A binder to this site on the FeoC domain-containing transcriptional regulator from the PVC group must reconcile two kinds of chemistry. Strands present aliphatic and aromatic side chains, while the neighboring helices and loops mix leucines with charged and polar groups that are costly to strip of water.

The target sequence is: MFSGIVKLLSERGALSVQEIALALGINSSALRPMLGMLEQKGKVLKVEIPCKKACTGGCTESDSMTFYKVRP

The starting binder is a nanobody: QVQLQESGGGLVQAGGSLRLSCAASGSTFNVVATGWYRQAPGKEREFVAAIMRYGATKYRDSVKGRFTISRDNAKNTVYLQMNSLKPEDTAVYYCAAIDIEGPRVYFYWGQGTQVTVSS

The two are predicted to dock like this:
């Protein structure tokens, strides 16, 4: 499954957690730990989209607003 | 560059419907998502809905079931169908195109279109 995630991101570029989950046919709760491990290993970058343009505090993002891409 | 042109705003009574359009031009190759934010007077701009490059959608919880985002790729246009409108939906609605370059997020914004919902 880890190689499938990296291959998908290499083929399609940056994808949201929701897009990865749908493409691989797994739920986000199973996917999140795998993405965390790939990030720790330096295989992928996590990119978060601000939930508010002018946030004055921390924003909580859902899975559909967090993107991953292959680390060059 | 991405250029965005919004239309479809206006005045509507509570319970009514409006459809917003956002036509995109320029280079959209790197755009990962297109969506809508809104800003009411005295408040921060807030997320409403987005559609991702590959078709996934995301909605603010308060609009789920009432608003539907869609895209017509042939026209390079994103729509926001707004049903069961409430006075609290009153805001300037901004179309946004979202690009990711390396670790950075870039936003391209439209001019905004006013939506006013009367009680």
């Amino acid at each position: 499954m880890f190689s499938g995630i990296v291959k998908l991101l290499s083929e399609r570029g940056a994808l949201s957690v929701q897009e990865i989950a749908l493409a691989l046919g797994i739920n986000s709760s199973a996917l999140r730990p795998m993405l965390g491990m790939l990030e720790q290993k330096g295989k992928v970058l996590k990119v978060e989209i601000p939930c508010k343009k002018a946030c004055t505090g921390g924003c909580t993002e859902s899975d559909s607003m967090t993107f991953y891409k292959v680390r060059p | 560059q991405v250029q965005l042109q919004e239309s479809g705003g206006g005045l509507v009574q509570a319970g009514g419907s409006l459809r917003l359009s956002c036509a995109a031009s320029g280079s959209t190759f790197n755009v990962v998502a297109t969506g809508w934010y809104r800003q009411a007077p005295g408040k921060e701009r807030e997320f409403v809905a987005a559609i991702m490059r590959y078709g996934a959608t995301k909605y603010r919880d308060s609009v789920k079931g009432r608003f539907t985002i869609s895209r017509d790729n042939a026209k390079n246009t994103v729509y926001l169908q707004m049903n069961s409108l409430k006075p609290e939906d009153t805001a300037v609605y901004y179309c946004a195109a979202i690009d990711i370059e390396g670790p950075r997020v870039y936003f391209y914004w439209g001019q905004g279109t006013q939506v006013t919902v009367s009680s």

Numbering runs sequentially along each chain, following no antibody scheme. Initially, the nanobody's CDR2 loop lies against target L15, Q18 and E19, while CDR1 touches target F67 and CDR3 gathers around target I49. All structures are modelled, and the effects on binding are estimates that no experiment has checked. Each mutant is compared with the parent sequence, the best design up to that point.

The first mutant combines V32W and I98W, replacing side chains that rest on target F67 and I49, respectively. The pair is predicted to be very harmful. No reliable binding arrangement emerges, perhaps because two bulky indoles cannot both fit against the strands.

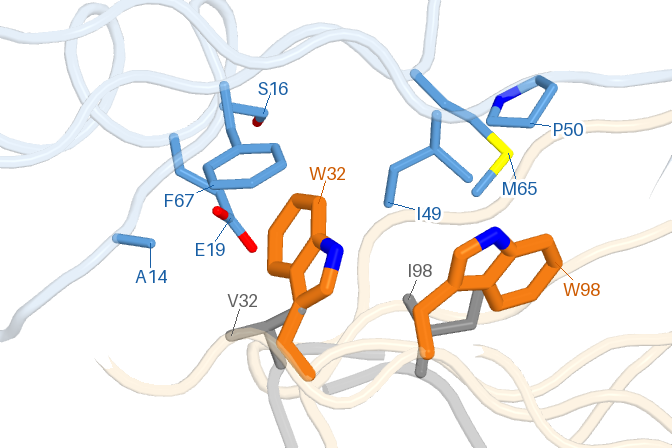
V32W and I98W near target I49 and F67, with old side chains in gray, new ones in orange and target residues in blue. Dashes in these pictures mark polar contacts in a single prediction; only those that persist from model to model count as bonds in the text.

A33R lengthens a residue that only grazes target F67, and M52F replaces a methionine lying against target E19, S64 and F67. The modelled interface improves, and both mutations enter the parent sequence. The nanobody shifts, its R33 hydrogen bonding to target S64 while its F52 keeps the methionine's partners and adds target S16. Either the polar link or the broad, rigid ring could account for the gain.

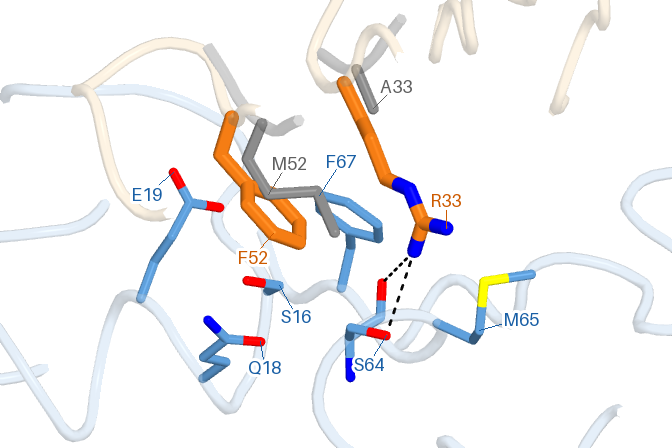
M52F and A33R beside target S16, E19, S64 and F67.

R33N shortens the arginine bonded to target S64, while V105L enlarges a valine touching target I49 and P50. Together they are predicted to be harmful. The asparagine finds no lasting partner, the leucine retains only target I49, and the repositioned binder loses the contact between its V32 and target F67. Asparagine may simply lack the reach.

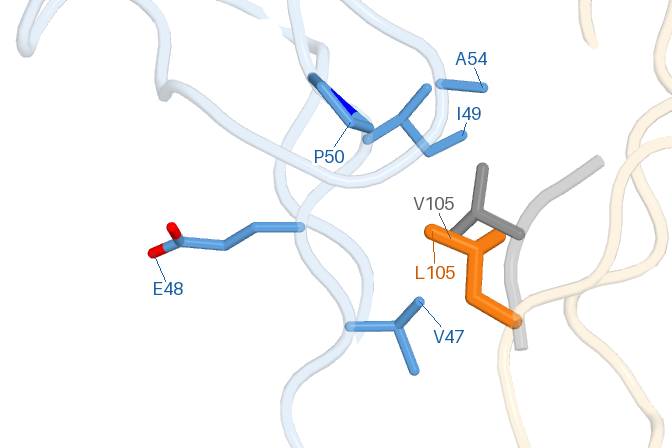
V105L beside target I49 and P50.

The next mutant pairs R33Y with Y54R. In the parent sequence, R33 bonds to target S64, and Y54 lies against target R12 and L15, bonding to the backbone of the former. The modelled interface deteriorates sharply. The complex is too uncertain to interpret, although repulsion between the new arginine and target R12 is one possible cause.

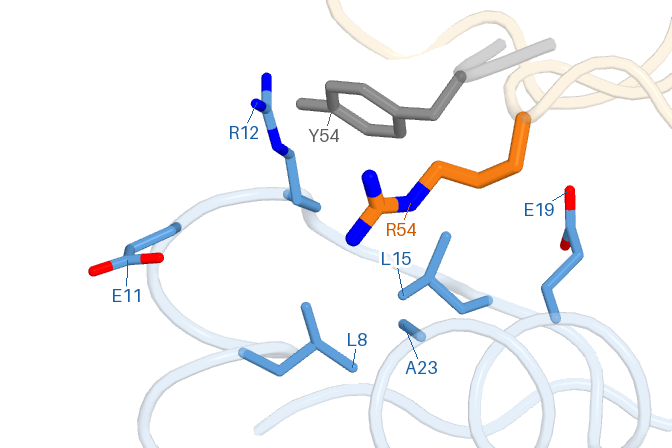
Y54R near target R12, L15 and E19.

V32M changes the valine on target F67, and F107Y adds a hydroxyl to a ring that meets target I49, K53 and A54. This combination is predicted to be severely harmful. The nanobody cannot be placed with confidence, so there are no contacts to show which mutation is responsible.

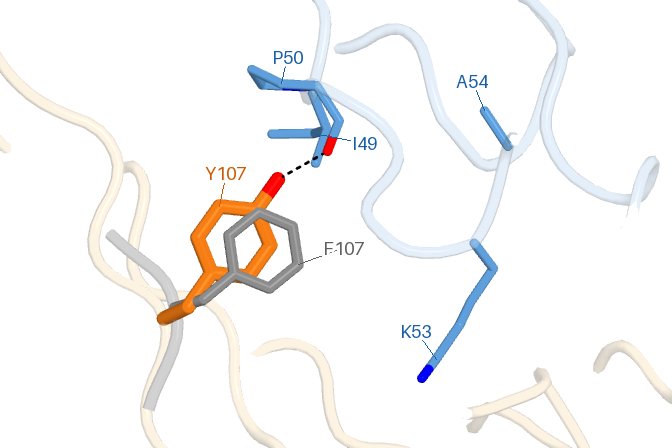
F107Y near target I49, K53 and A54.

Binder A56 only brushes target Q18, E19 and L22. A56I enlarges it, and F107W widens the ring on target I49, K53 and A54. The mutations are predicted to be helpful and are carried forward. Isoleucine now sits firmly against the residues that alanine brushed, plausibly filling a gap, and tryptophan covers target I49 and A54. Binder K58 gains a hydrogen bond to target Q18, though binder R33 and T57 lose bonds. The two contributions cannot be separated.

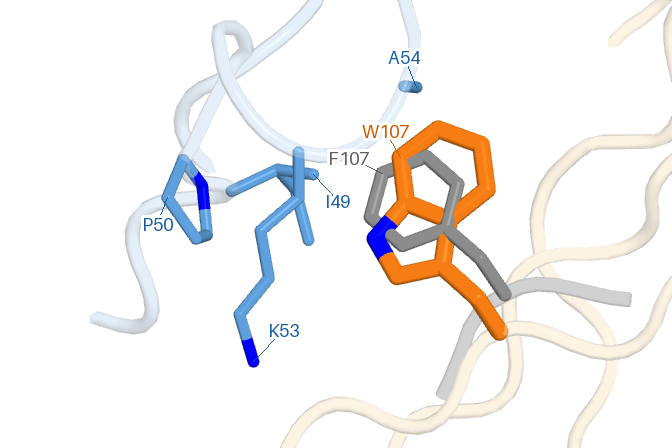
F107W beside target I49, P50, K53 and A54.

R33Y replaces an arginine that now just skims target M65, while F52R removes the ring contacting target S16, E19, S64 and F67. Here the modelled interface deteriorates. The tyrosine has no persistent partner, and the new arginine bonds to the backbone of target S64 but gives up target S16 and F67. A hydrogen bond seems a poor exchange for aromatic packing.

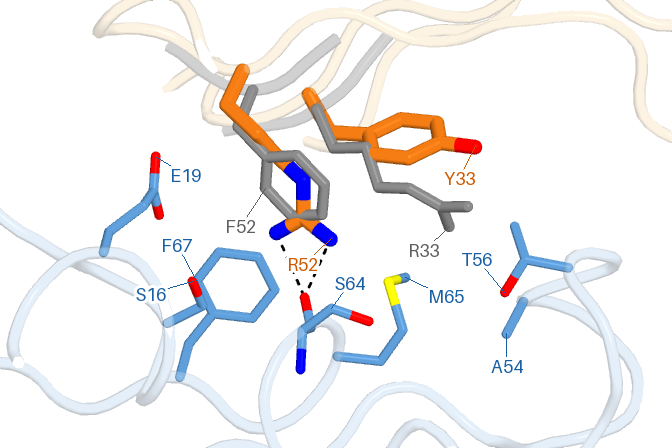
F52R and R33Y near target E19, S64, M65 and F67.

V32T puts a hydroxyl into the side chain facing target F67, accompanied by V105L at a contact with target I49. Conservative as they look, the mutations are predicted to be very harmful, leaving no dependable model of the complex. V105L appeared earlier in a milder loss, which casts suspicion on the threonine, but the parent sequence was different then.

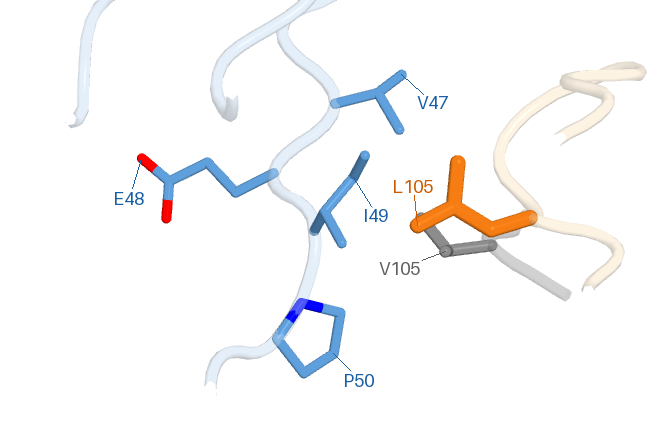
V105L near target V47, I49 and P50.

The single mutation R53S removes an arginine bonded to the backbone of target R12. It is predicted to be harmless but no improvement, so the parent sequence stands. The serine's backbone bonds to target E19, and binder Y54 trades target L15 for E19 and L22, apparently compensating.

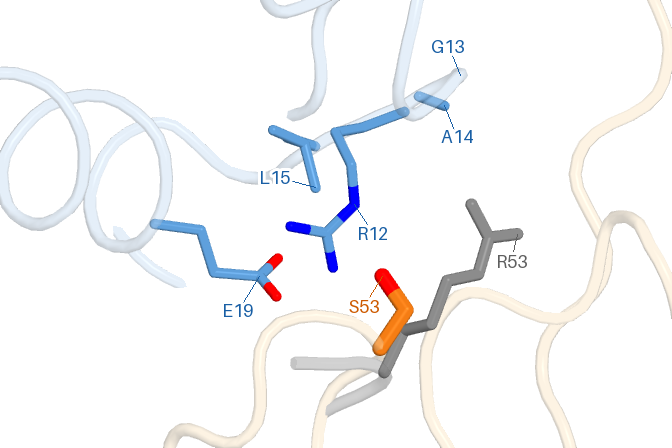
R53S beside target R12, A14, L15 and E19.

R33G removes the side chain skimming target M65, and K58I replaces a lysine that hydrogen bonds to target Q18 and forms a salt bridge with target E61. The modelled interface deteriorates. In the shifted complex, isoleucine touches target M65, while glycine makes no steady contact. Lost polar pairing or a more flexible backbone could be the cost.

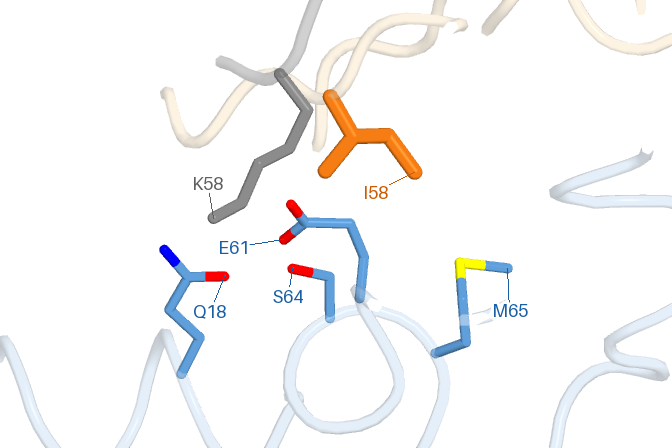
K58I near target Q18, E61 and M65.

K58S also replaces the lysine paired with target Q18 and E61, while I98L reshapes a contact with target I49. The predicted effect is neutral, and neither mutation is kept. Serine loses touch with the target, but leucine reaches target F67 as well as I49. Either the salt bridge is worth little, as is common near solvent, or the added packing offsets its loss.

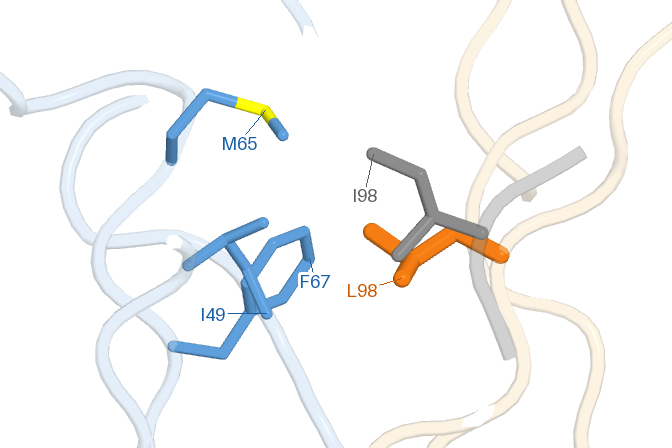
I98L beside target I49, M65 and F67.

F52S and Y54R replace two CDR2 rings, the first on target S16, E19, S64 and F67, the second on target R12 and L15. The pair is predicted to be harmful. Serine hydrogen bonds to target E19 but abandons the other partners. The arginine brings its positive charge close to target R12, so repulsion probably compounds the lost packing.

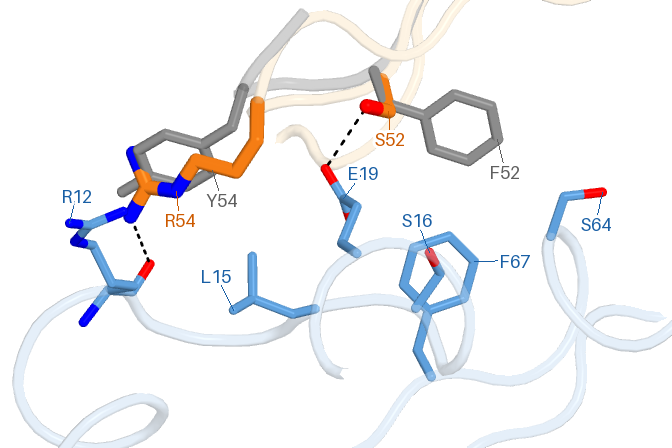
Y54R and F52S near target R12, L15, E19 and F67.

In CDR3, I98R and W107Y alter two residues on target I49, of which the tryptophan also reaches target A54. Relative to the parent sequence, the modelled interface deteriorates. Both replacements still touch target I49, but tyrosine misses target A54. The smaller ring, or a charge beside a nonpolar surface, may be responsible.

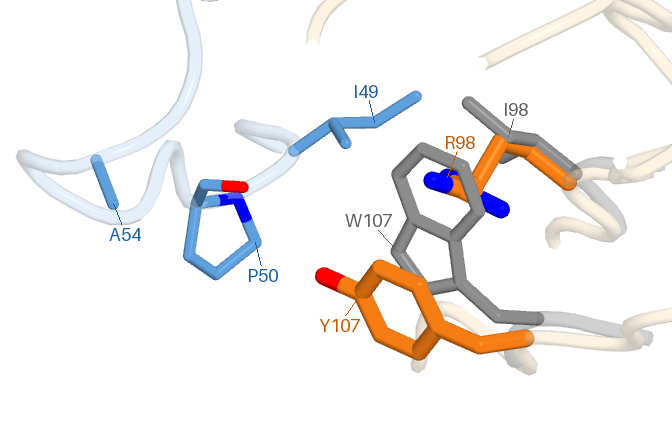
W107Y and I98R beside target I49, P50 and A54.

I56V trims a methyl group from the residue on target Q18, E19 and L22, while R33G again removes the faint contact with target M65. These mutations are predicted to be harmful. Valine keeps only target Q18, and binder F52 loses target E19 and S64. This suggests that reach matters at position 56, although the glycine, again without a partner, may share the blame.

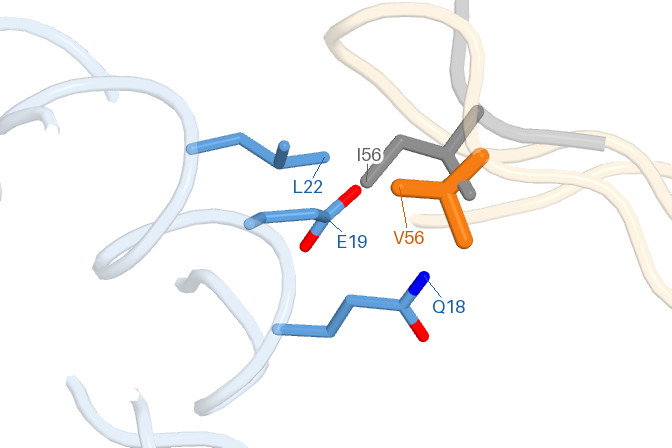
I56V beside target Q18, E19 and L22.

Y54L, made alone, replaces the tyrosine that rests on target R12 and L15 and bonds to the R12 backbone. The modelled interface improves greatly, and this mutant becomes the parent sequence. Leucine nestles against target L15 and E19, bonding to E19 through its backbone. Next door, binder R53 gains contact with target L15 and a hydrogen bond to the backbone of target A14. The smaller nonpolar side chain probably lets the whole loop seat better.

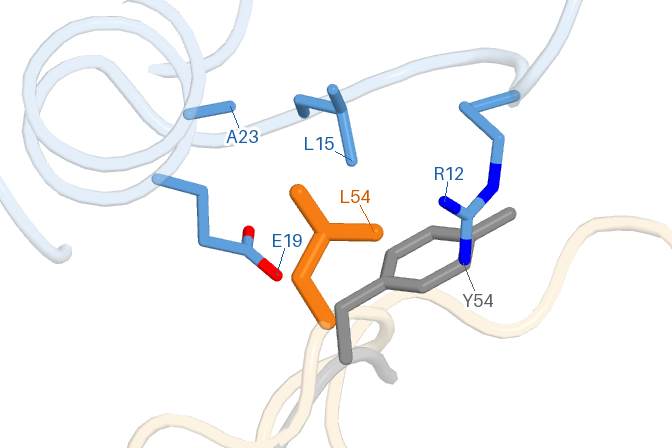
Y54L near target R12, L15, E19 and A23.

R53W replaces the arginine that touches target L15 and bonds to the backbone at target R12 and A14, while I56W enlarges the residue on target Q18, E19 and L22. A steep deterioration of the modelled interface follows. Binder W53 lies against target R12 without those hydrogen bonds, and binder W56 exchanges target E19 for S64. The indoles may be too bulky for this fit.

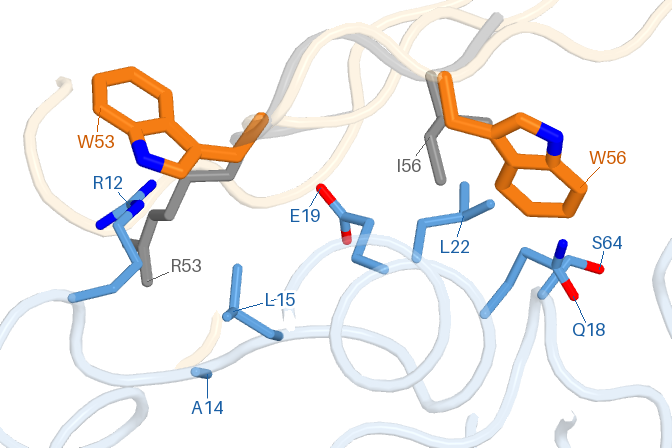
R53W and I56W near target R12, A14, Q18, E19 and L22.

The best design overall carries A33R, M52F, Y54L, A56I and F107W, and is predicted to bind far better than the starting nanobody.

Its sequence is: QVQLQESGGGLVQAGGSLRLSCAASGSTFNVVRTGWYRQAPGKEREFVAAIFRLGITKYRDSVKGRFTISRDNAKNTVYLQMNSLKPEDTAVYYCAAIDIEGPRVYWYWGQGTQVTVSS

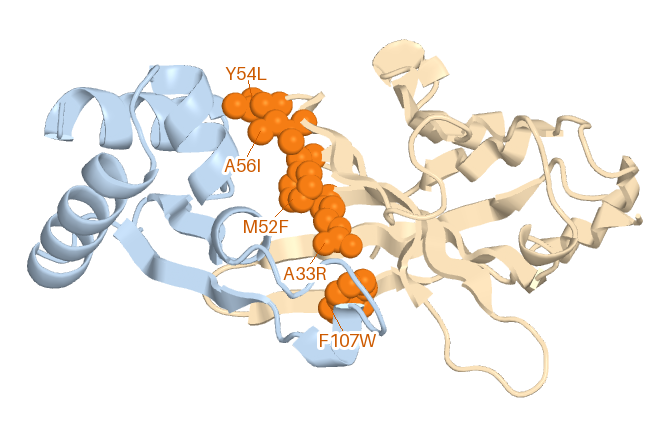
The final complex, with the target in pale blue, the binder in pale orange and the mutated side chains as orange spheres.

For this target, the predictions favor a CDR2 with closely fitted nonpolar side chains: phenylalanine at 52 reaching target F67, leucine at 54 against target L15, and isoleucine at 56 spanning target Q18, E19 and L22. Only the leucine's benefit is isolated by a single mutation. Binder R53 and K58 add polar links, although each could give way to serine in an earlier parent sequence, the lysine in company with I98L.

Along the strands, the predictions favor a hydrophobic cover for target V47, I49 and F67, supplied by binder V32, I100, V105, W107 and isoleucine or leucine at 98. Binder V32 and R33 are best retained, since every mutant replacing either fares worse, though always with a second mutation present. On similarly paired evidence, the things to avoid are arginine at 54 near target R12, polar or charged replacements at 52 and 98, and two tryptophans together at 32 and 98 or at 53 and 56.